Substitutions in a minibinder for a Kribbella GyrI-like protein

The target, a GyrI-like small molecule binding protein from Kribbella: MHTALIDNRTLAAQPTAVRRTVLRPGEAAVWISMTLREIAEALRCRRIVPSGFPFSRRHPAPDGMVVVEAGFPLALPVVTDGATQACELPAGPVAVTTHHGPYDKIDATHDLIADWLREHGARPAGDPWEIYHSPPIGSPDDWHTEIVQPFQPIG

The starting design, a 63-residue minibinder: GAKELLEKLKSITSPAEYYFVFAEIHAKFTIKIGDDDFFESEEDKEEIIKEMTEEFKRRRKER

Modelled complex:
Amino acid sequence: MHTALIDNRTLAAQPTAVRRTVLRPGEAAVWISMTLREIAEALRCRRIVPSGFPFSRRHPAPDGMVVVEAGFPLALPVVTDGATQACELPAGPVAVTTHHGPYDKIDATHDLIADWLREHGARPAGDPWEIYHSPPIGSPDDWHTEIVQPFQPIG
Amino acid sequence: GAKELLEKLKSITSPAEYYFVFAEIHAKFTIKIGDDDFFESEEDKEEIIKEMTEEFKRRRKER
């Protein structure tokens, strides 16, 4: 067991290339992985270089569904191209930590961020995103998923 | 197969190649594509996974 270290950063707006869909929660992992490969191939064909690791972002939807966004950060905005949309992750203050371990335990790490926000007089300012620093190979102890939670001061 | 993907990972010299190979490995290990020939044997599987894991750790340290 290790203690999450929560970092307070301020980010510039981050251009992205994404795809988005509505899924049952259990379908998200397969869709994200397939979609990231498809986006990577599309970017390669256009000779567009990702500026960092792939990410996903989830938004609640009615009836227990989830809107899932998956993609890559880019150094510069691109034109939307077929199934790949130009998008942007928000600028502003964020709480950042790394989740170590299996993905099905990630909610506990999100809870640590929520606790940190309360302790610092802050509340969420939009949905968090998860950045995949490692593929799901080998021991889950070696997996790293970065969580980024935008926030704002209370009142 | 898996050996070819491992060698591709080891030979990467640019950030673009790294993120593209990353996505391919991520998909292969998340989506159980019914490709019994991806690994030649269970013994090869364990060694290849070990080498891939070590290579990703090495590249994270270099960043």
């Amino acid at each position: 067991m290790h203690t999450a270290l929560i970092d307070n950063r301020t980010l510039a707006a981050q251009p992205t290339a994404v795809r988005r869909t509505v899924l049952r929660p259990g379908e998200a992992a397969v869709w994200i992985s397939m979609t990231l490969r498809e986006i990577a191939e599309a970017l390669r064909c256009r000779r567009i270089v990702p500026s960092g690791f792939p990410f996903s972002r989830r938004h609640p939807a009615p009836d227990g569904m989830v809107v899932v966004e998956a993609g890559f950060p880019l150094a510069l905005p691109v034109v939307t191209d077929g199934a790949t949309q130009a998008c942007e992750l928000p600028a502003g203050p964020v709480a950042v930590t790394t989740h170590h371990g299996p993905y099905d335990k990630i909610d506990a790490t999100h809870d640590l961020i929520a606790d940190w926000l309360r302790e610092h007089g802050a509340r969420p300012a939009g949905d968090p995103w998860e950045i995949y620093h490692s593929p799901p190979i080998g021991s889950p102890d070696d997996w790293h998923t970065e969580i980024v939670q935008p926030f704002q001061p209370i009142g | 197969g898996a050996k070819e993907l491992l060698e591709k990972l080891k030979s990467i010299t640019s950030p673009a190649e790294y993120y593209f190979v990353f996505a391919e490995i991520h998909a292969k290990f998340t989506i159980k594509i019914g490709d019994d020939d991806f690994f030649e044997s269970e013994e090869d599987k364990e060694e290849i996974i070990k080498e891939m894991t070590e290579e990703f750790k090495r590249r994270r340290k270099e960043r």

The site combines a target helix, which presents Ser33, Met34, Arg37, Ala40, Leu43 and Arg44, with two loop regions. One loop carries Ile48, Pro50 and Phe53, and the other follows Tyr132 and includes His133 through Ile137. The binder lays its second helix across this surface, while its third helix and tail add further contacts.

All structures and binding outcomes here come from computation, and none has been measured. Each design is compared with the parent sequence, meaning the best one so far, and its substitutions carry forward only if it improves on that parent.

1. Lys57→Ile + Arg63→Gln gives predicted binding that is probably indistinguishable from that of the parent sequence. In the binder's third helix, Lys57 gives up a salt bridge with target Asp142, and the tail residue loses its hold on target Phe53. A new salt bridge between binder Glu17 and target Arg44 may compensate, or the lost contacts may simply contribute little.

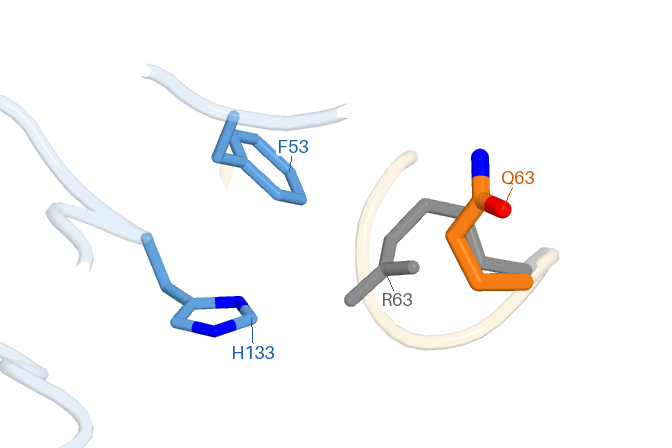
Arg63→Gln near target Phe53 and His133, with the old side chain in gray, the new one in orange and target residues in blue. Dashes in these pictures mark polar contacts in a single prediction; some don't hold up in repeat predictions, and the text doesn't count them.

2. The Phe20→Ile + Phe56→Leu substitutions are predicted to be neutral for affinity. In the second helix, Ile20 keeps target Ala40 and Arg44 but no longer reaches Leu43 or Pro50. In the third, Leu56 keeps target Pro135 and loses Ile137. Binder Ile49 and Met52 now meet Ile137 instead, perhaps offsetting the smaller side chains.

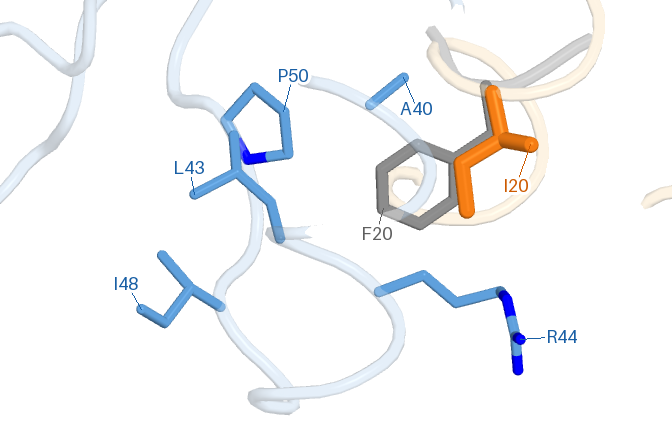
Phe20→Ile with target Ala40, Leu43, Arg44, Ile48 and Pro50.

3. Ala27→Gly seems to hurt predicted binding. The alanine sits in the second helix, resting against target Arg37. With glycine, the binder cannot be placed reliably, so there are no new contacts to interpret. Losing the methyl group and making the helix more flexible are both plausible costs.

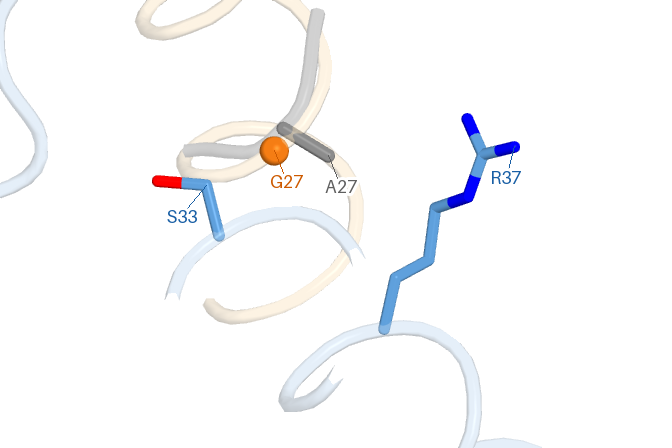
Ala27→Gly beside target Ser33 and Arg37.

4. The Arg60→Tyr variant's affinity is estimated to be close to that of the parent sequence. Arg60, in the third helix, lies against target His144, and the tyrosine keeps that contact while also reaching His133. The broader contact brings no evident gain, and the starting design remains the parent.

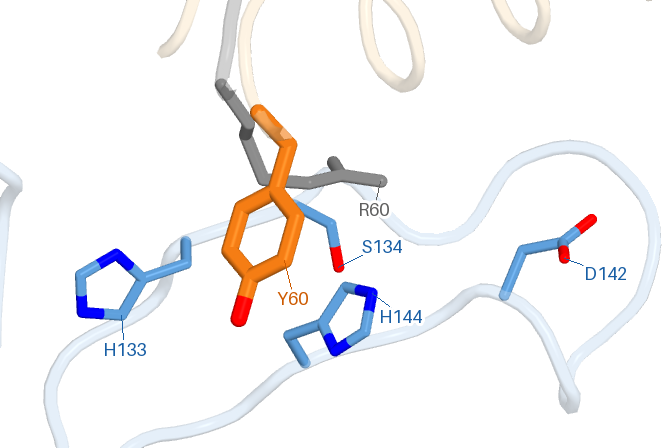
Arg60→Tyr with target His133, Ser134, Asp142 and His144.

5. Following Ala27→Glu, modelled binding is enhanced. Where alanine only rested against target Arg37, glutamate forms a salt bridge with it and extends to Ser33 and Met34. Binder His26 and Thr30 lose their hydrogen bonds to target Ser33, but the charge pairing and longer reach apparently outweigh that. Glu27 is carried forward.

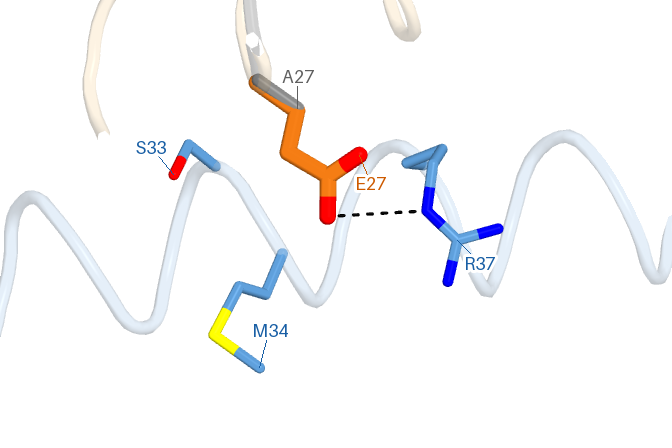
Ala27→Glu with target Ser33, Met34 and Arg37.

6. Ala23→Val + His26→Phe + Thr53→Ile + Phe56→Trp is modelled as probably binding more loosely than the parent sequence. Val23 firms up marginal contacts with target Leu36, Arg37 and Phe72, Phe26 adds target Tyr132, and Ile53 settles against target Ile137 and Gly138. Trp56 trades target Ile137 for a hydrogen bond to the His133 backbone, and binder Lys57 loses its packing with target Asp142. So much added bulk may strain the fit, though no single substitution can be blamed.

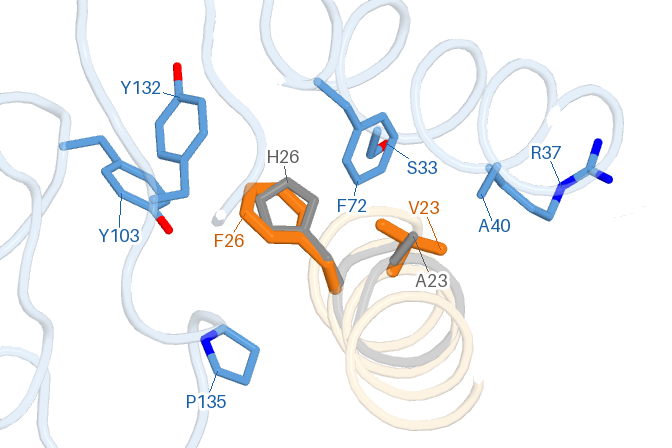
His26→Phe and Ala23→Val among target Ser33, Arg37, Ala40, Phe72, Tyr103, Tyr132 and Pro135.

7. The Tyr18→Phe + Tyr19→Phe + Phe20→Tyr + Arg63→Leu substitutions greatly enhance predicted affinity. Binder positions 18 and 19 shed their hydroxyls and keep their contacts around target Phe53. Tyr20 retains target Ala40, Leu43, Arg44 and Pro50 and adds a hydrogen bond to the Ile48 backbone. Leu63 lies against target Phe53, whereas Arg63 had no lasting partner in this parent. Binder Arg60 also joins Phe53, and binder Phe56 shifts from target Ile137 to Ser134 as binder Met52 takes up Ile137. A greasier surround for Phe53 and the new hydrogen bond could both help, but their shares cannot be separated. All four substitutions are kept.

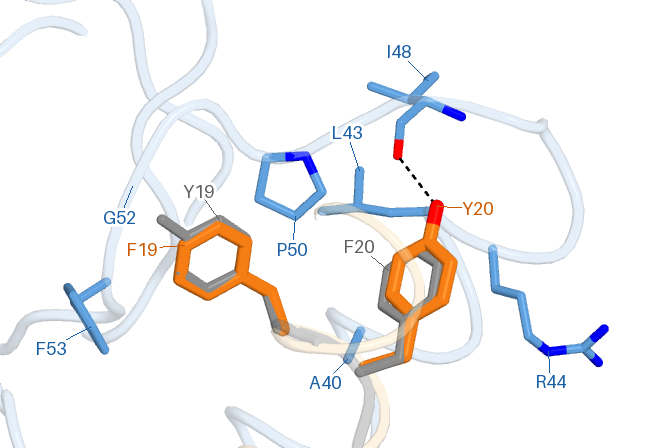
Phe20→Tyr and Tyr19→Phe with target Ala40, Leu43, Arg44, Ile48, Pro50, Gly52 and Phe53.

8. Arg60→Asn appears to weaken computed binding. In the current parent sequence, Arg60 lies along target Phe53 and hydrogen-bonds to the His133 backbone. Asparagine only grazes both residues, which suggests that it is too short to do arginine's job despite being polar.

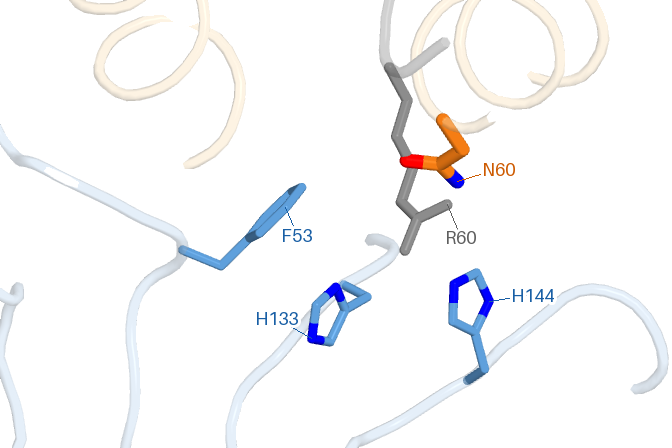
Arg60→Asn near target Phe53, His133 and His144.

9. The Pro15→Lys + Glu24→Asp variant's affinity is estimated to be higher than that of the parent sequence. Lys15, at the start of the second helix, brushes target Pro50 and Ser51, where proline made no consistent contact. Asp24 only skims target Arg37, as glutamate did, and binder His26 exchanges target Pro135 for Tyr132. These small shifts do not explain the gain. Both substitutions carry forward.

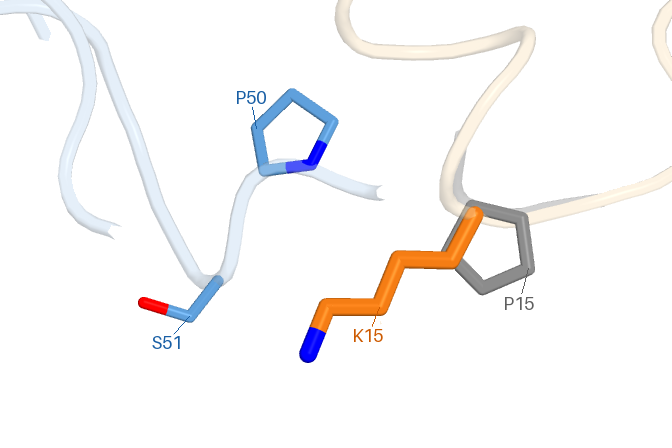
Pro15→Lys beside target Pro50 and Ser51.

10. Following Tyr20→Glu + His26→Phe + Asp35→Asn + Thr53→Leu, predicted binding is reduced. Glu20 gains a salt bridge with target Arg44 but loses Leu43, Pro50 and the Ile48 hydrogen bond, and it sits against the target's like-charged Glu41. Phe26 adds target Tyr103 and Pro135, Leu53 engages target Ile137, and the binder's loop residue 35 stays off the interface. Losing the tyrosine is the likeliest cost, although it is not isolated here.

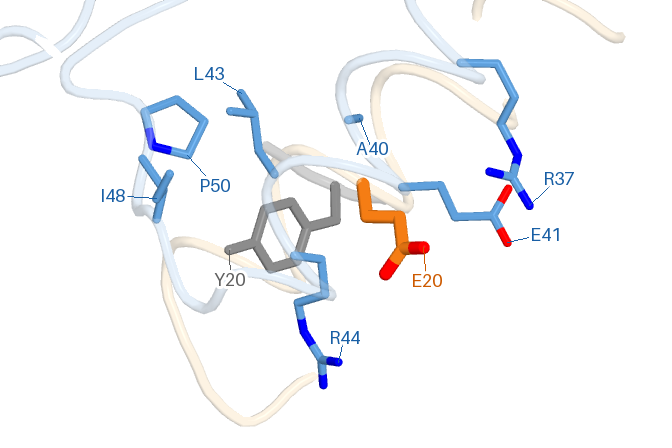
Tyr20→Glu with target Arg37, Ala40, Glu41, Leu43, Arg44, Ile48 and Pro50.

11. Arg60→Trp probably loosens binding, by the prediction. Tryptophan preserves the contact with target Phe53 but not the hydrogen bond to the His133 backbone. Together with the asparagine result, this points to that bond being useful. The neutral tyrosine in design 4 is consistent, since it replaced an arginine that was not making the bond.

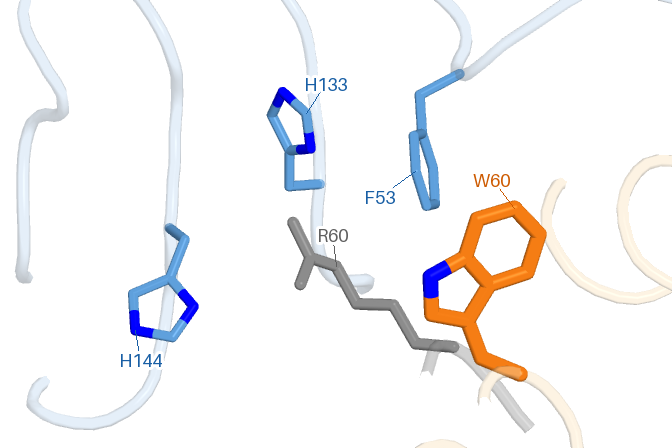
Arg60→Trp near target Phe53, His133 and His144.

12. The Phe22→Met substitution is expected to leave affinity about the same. From the second helix, Phe22 spans both target loops, touching Phe53, Pro54 and the stretch from Tyr132 to Pro135. Methionine keeps all of these except Tyr132, so a flexible hydrophobic chain seems able to stand in for the ring.

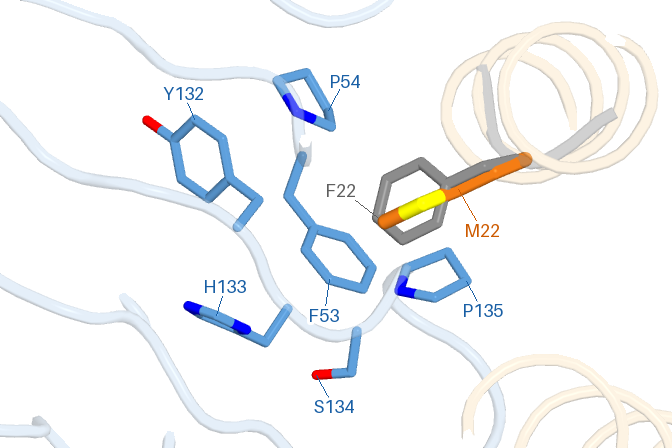
Phe22→Met among target Phe53, Pro54, Tyr132, His133, Ser134 and Pro135.

13. Phe18→Met + Tyr20→Leu + Arg60→Ser + Leu63→Gln seems to hurt modelled binding severely. Met18 still meets target Phe53, but Ser60 hardly reaches it and Gln63 lets go. The hydrogen bonds to the backbones of target His133 and Ile48 both disappear. Leu20 keeps tyrosine's packing partners and makes a backbone hydrogen bond with target Arg44, which also gains a salt bridge from binder Asp24. Those additions apparently cannot repay the lost bonds and the thinner cover over Phe53.

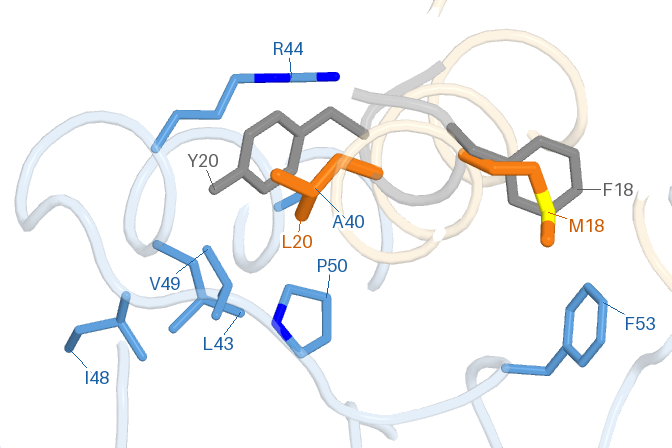
Tyr20→Leu and Phe18→Met with target Ala40, Leu43, Arg44, Ile48, Val49, Pro50 and Phe53.

14. The His26→Phe variant's estimated affinity is close to that of the parent sequence. Histidine, in the second helix, contacts target Ser33, Tyr132 and Pro136, and phenylalanine adds Tyr103 and Pro135 to no clear benefit. This suggests that Phe26 alone does not account for the losses in designs 6 and 10.

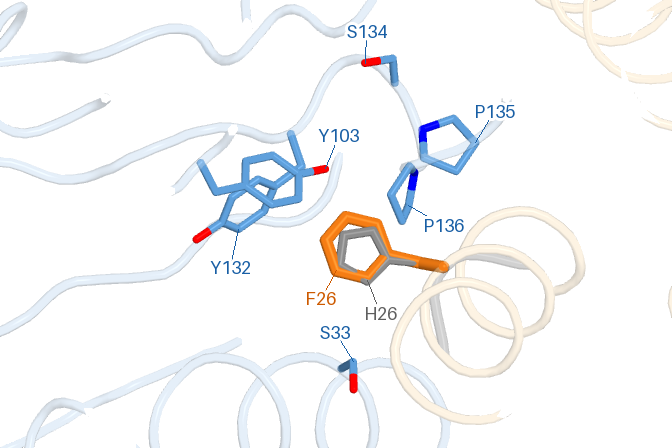
His26→Phe with target Ser33, Tyr103, Tyr132, Ser134, Pro135 and Pro136.

15. Following Phe22→Tyr + His26→Phe, computed binding is essentially unaltered. Tyr22 hydrogen-bonds to the backbones of target Tyr132 and Ser134 but loses packing against Tyr132 and His133, while Phe26 adds target Pro135. A hydroxyl must give up water to enter an interface, so the new bonds may only cover their own cost.

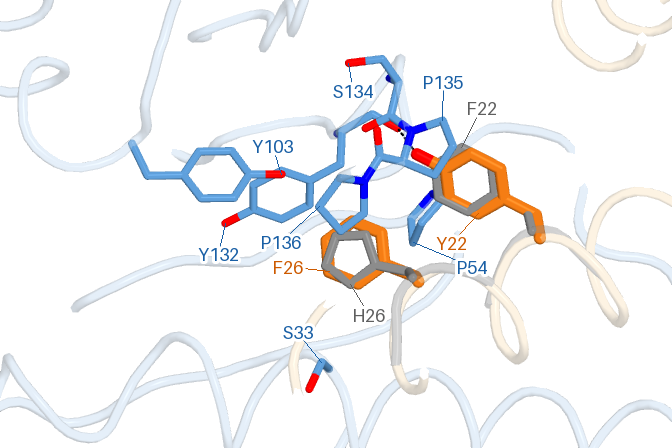
Phe22→Tyr and His26→Phe among target Ser33, Pro54, Tyr103, Tyr132, Ser134, Pro135 and Pro136.

16. Ile12→Val + His26→Phe is probably indistinguishable from the parent sequence in predicted affinity. Position 12 lies in a binder loop and holds no stable target contact with either side chain. Phe26 again adds target Pro135, while binder Phe22 and Phe29 lose target Tyr132 and Pro136 respectively. The packing appears merely redistributed.

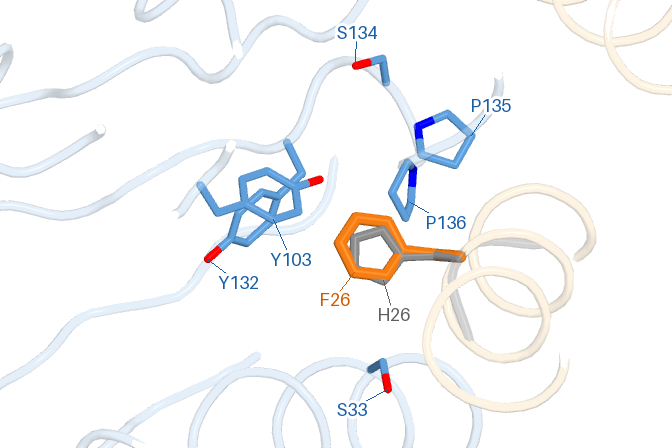
His26→Phe beside target Ser33, Tyr103, Tyr132 and Ser134 through Pro136.

17. The Tyr20→Trp substitution reduces predicted affinity. Tryptophan keeps target Ala40 and Arg44 but loses Leu43, Pro50 and the hydrogen bond to Ile48. Isoleucine gave up the same packing in design 2 without an evident penalty, when it replaced a phenylalanine with no such bond. The missing bond or the larger ring's awkward fit is therefore the likelier cause.

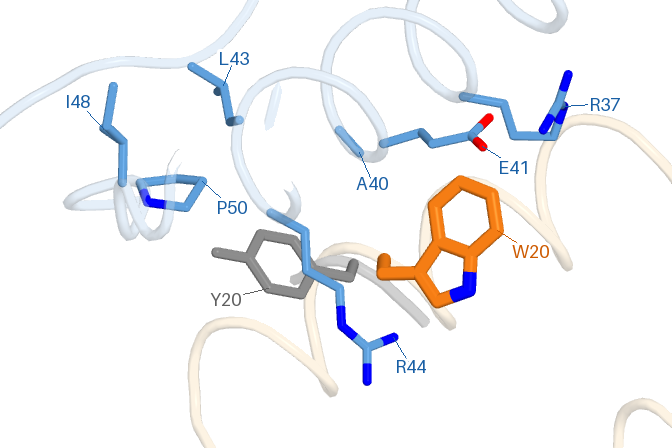
Tyr20→Trp with target Arg37, Ala40, Glu41, Leu43, Arg44, Ile48 and Pro50.

18. Lys3→Arg + Thr53→Leu looks neutral for modelled binding. Position 3, in the first helix, stays out of the interface. Leu53 turns threonine's glancing contact with target Ile137 into closer packing, and binder Phe56 moves from target Ser134 to Ile137. More hydrophobic contact here seems to buy little.

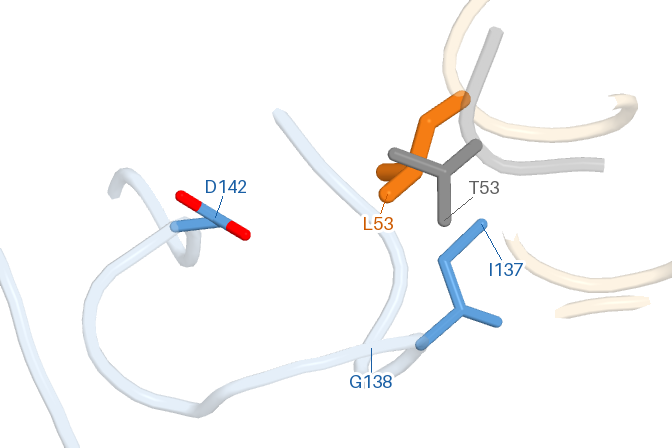
Thr53→Leu near target Ile137, Gly138 and Asp142.

19. The Ser14→Thr + His26→Phe variant's affinity is estimated to be near that of the parent sequence. Neither serine nor threonine engages the target from binder loop position 14. Phe26 keeps histidine's partners and picks up target Pro135, once more without a gain, so the parent stays.

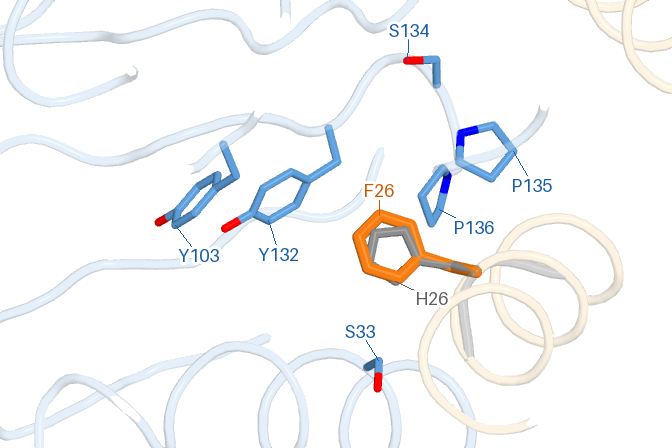
His26→Phe alongside target Ser33, Tyr103, Tyr132, Ser134, Pro135 and Pro136.

The best overall is design 9, predicted to bind far better than the start and modelled with a confident interface. It carries Pro15→Lys + Tyr18→Phe + Tyr19→Phe + Phe20→Tyr + Glu24→Asp + Ala27→Glu + Arg63→Leu.

Its sequence: GAKELLEKLKSITSKAEFFYVFADIHEKFTIKIGDDDFFESEEDKEEIIKEMTEEFKRRRKEL

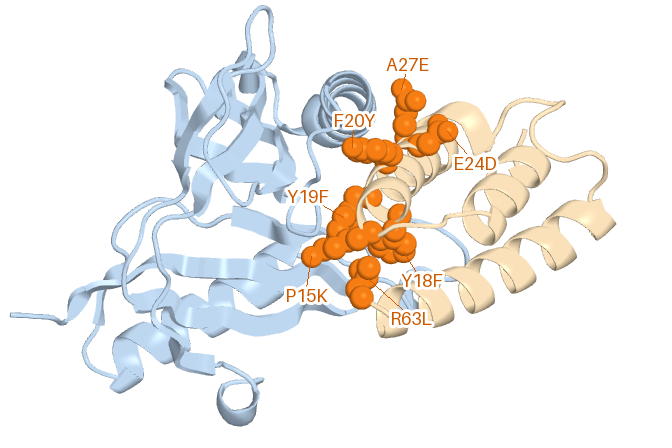
The final complex, with the target in pale blue, the binder in pale orange and side chains that differ from the start as orange spheres.

The predictions favor a binder whose second helix carries most of the interface. At position 27 they favor glutamate, paired with target Arg37, the only gain traced to a single substitution. At position 20 they favor tyrosine, which fits against target Ala40, Leu43, Arg44 and Pro50 and bonds to the Ile48 backbone. Around target Phe53 they favor nonpolar side chains, with binder Phe18, Phe19 and Leu63 supported as a group alongside Tyr20. Binder Arg60 completes that patch, being long enough to cover Phe53 and able to bond to the target His133 backbone. Binder Lys15 and Asp24 are favored as a pair, for unclear reasons.

There is more freedom at binder position 22, which accepts phenylalanine, methionine or tyrosine, and at 26, which accepts histidine or phenylalanine. The predictions argue against glycine at 27, tryptophan at 20, and asparagine or tryptophan at 60. They also disfavor combinations that remove Tyr20, strip cover from target Phe53 or enlarge several interface residues at once. Extra contacts often bring no predicted gain on this surface, so the safer course is to preserve the Arg37 salt bridge, the backbone hydrogen bonds and the packing around them.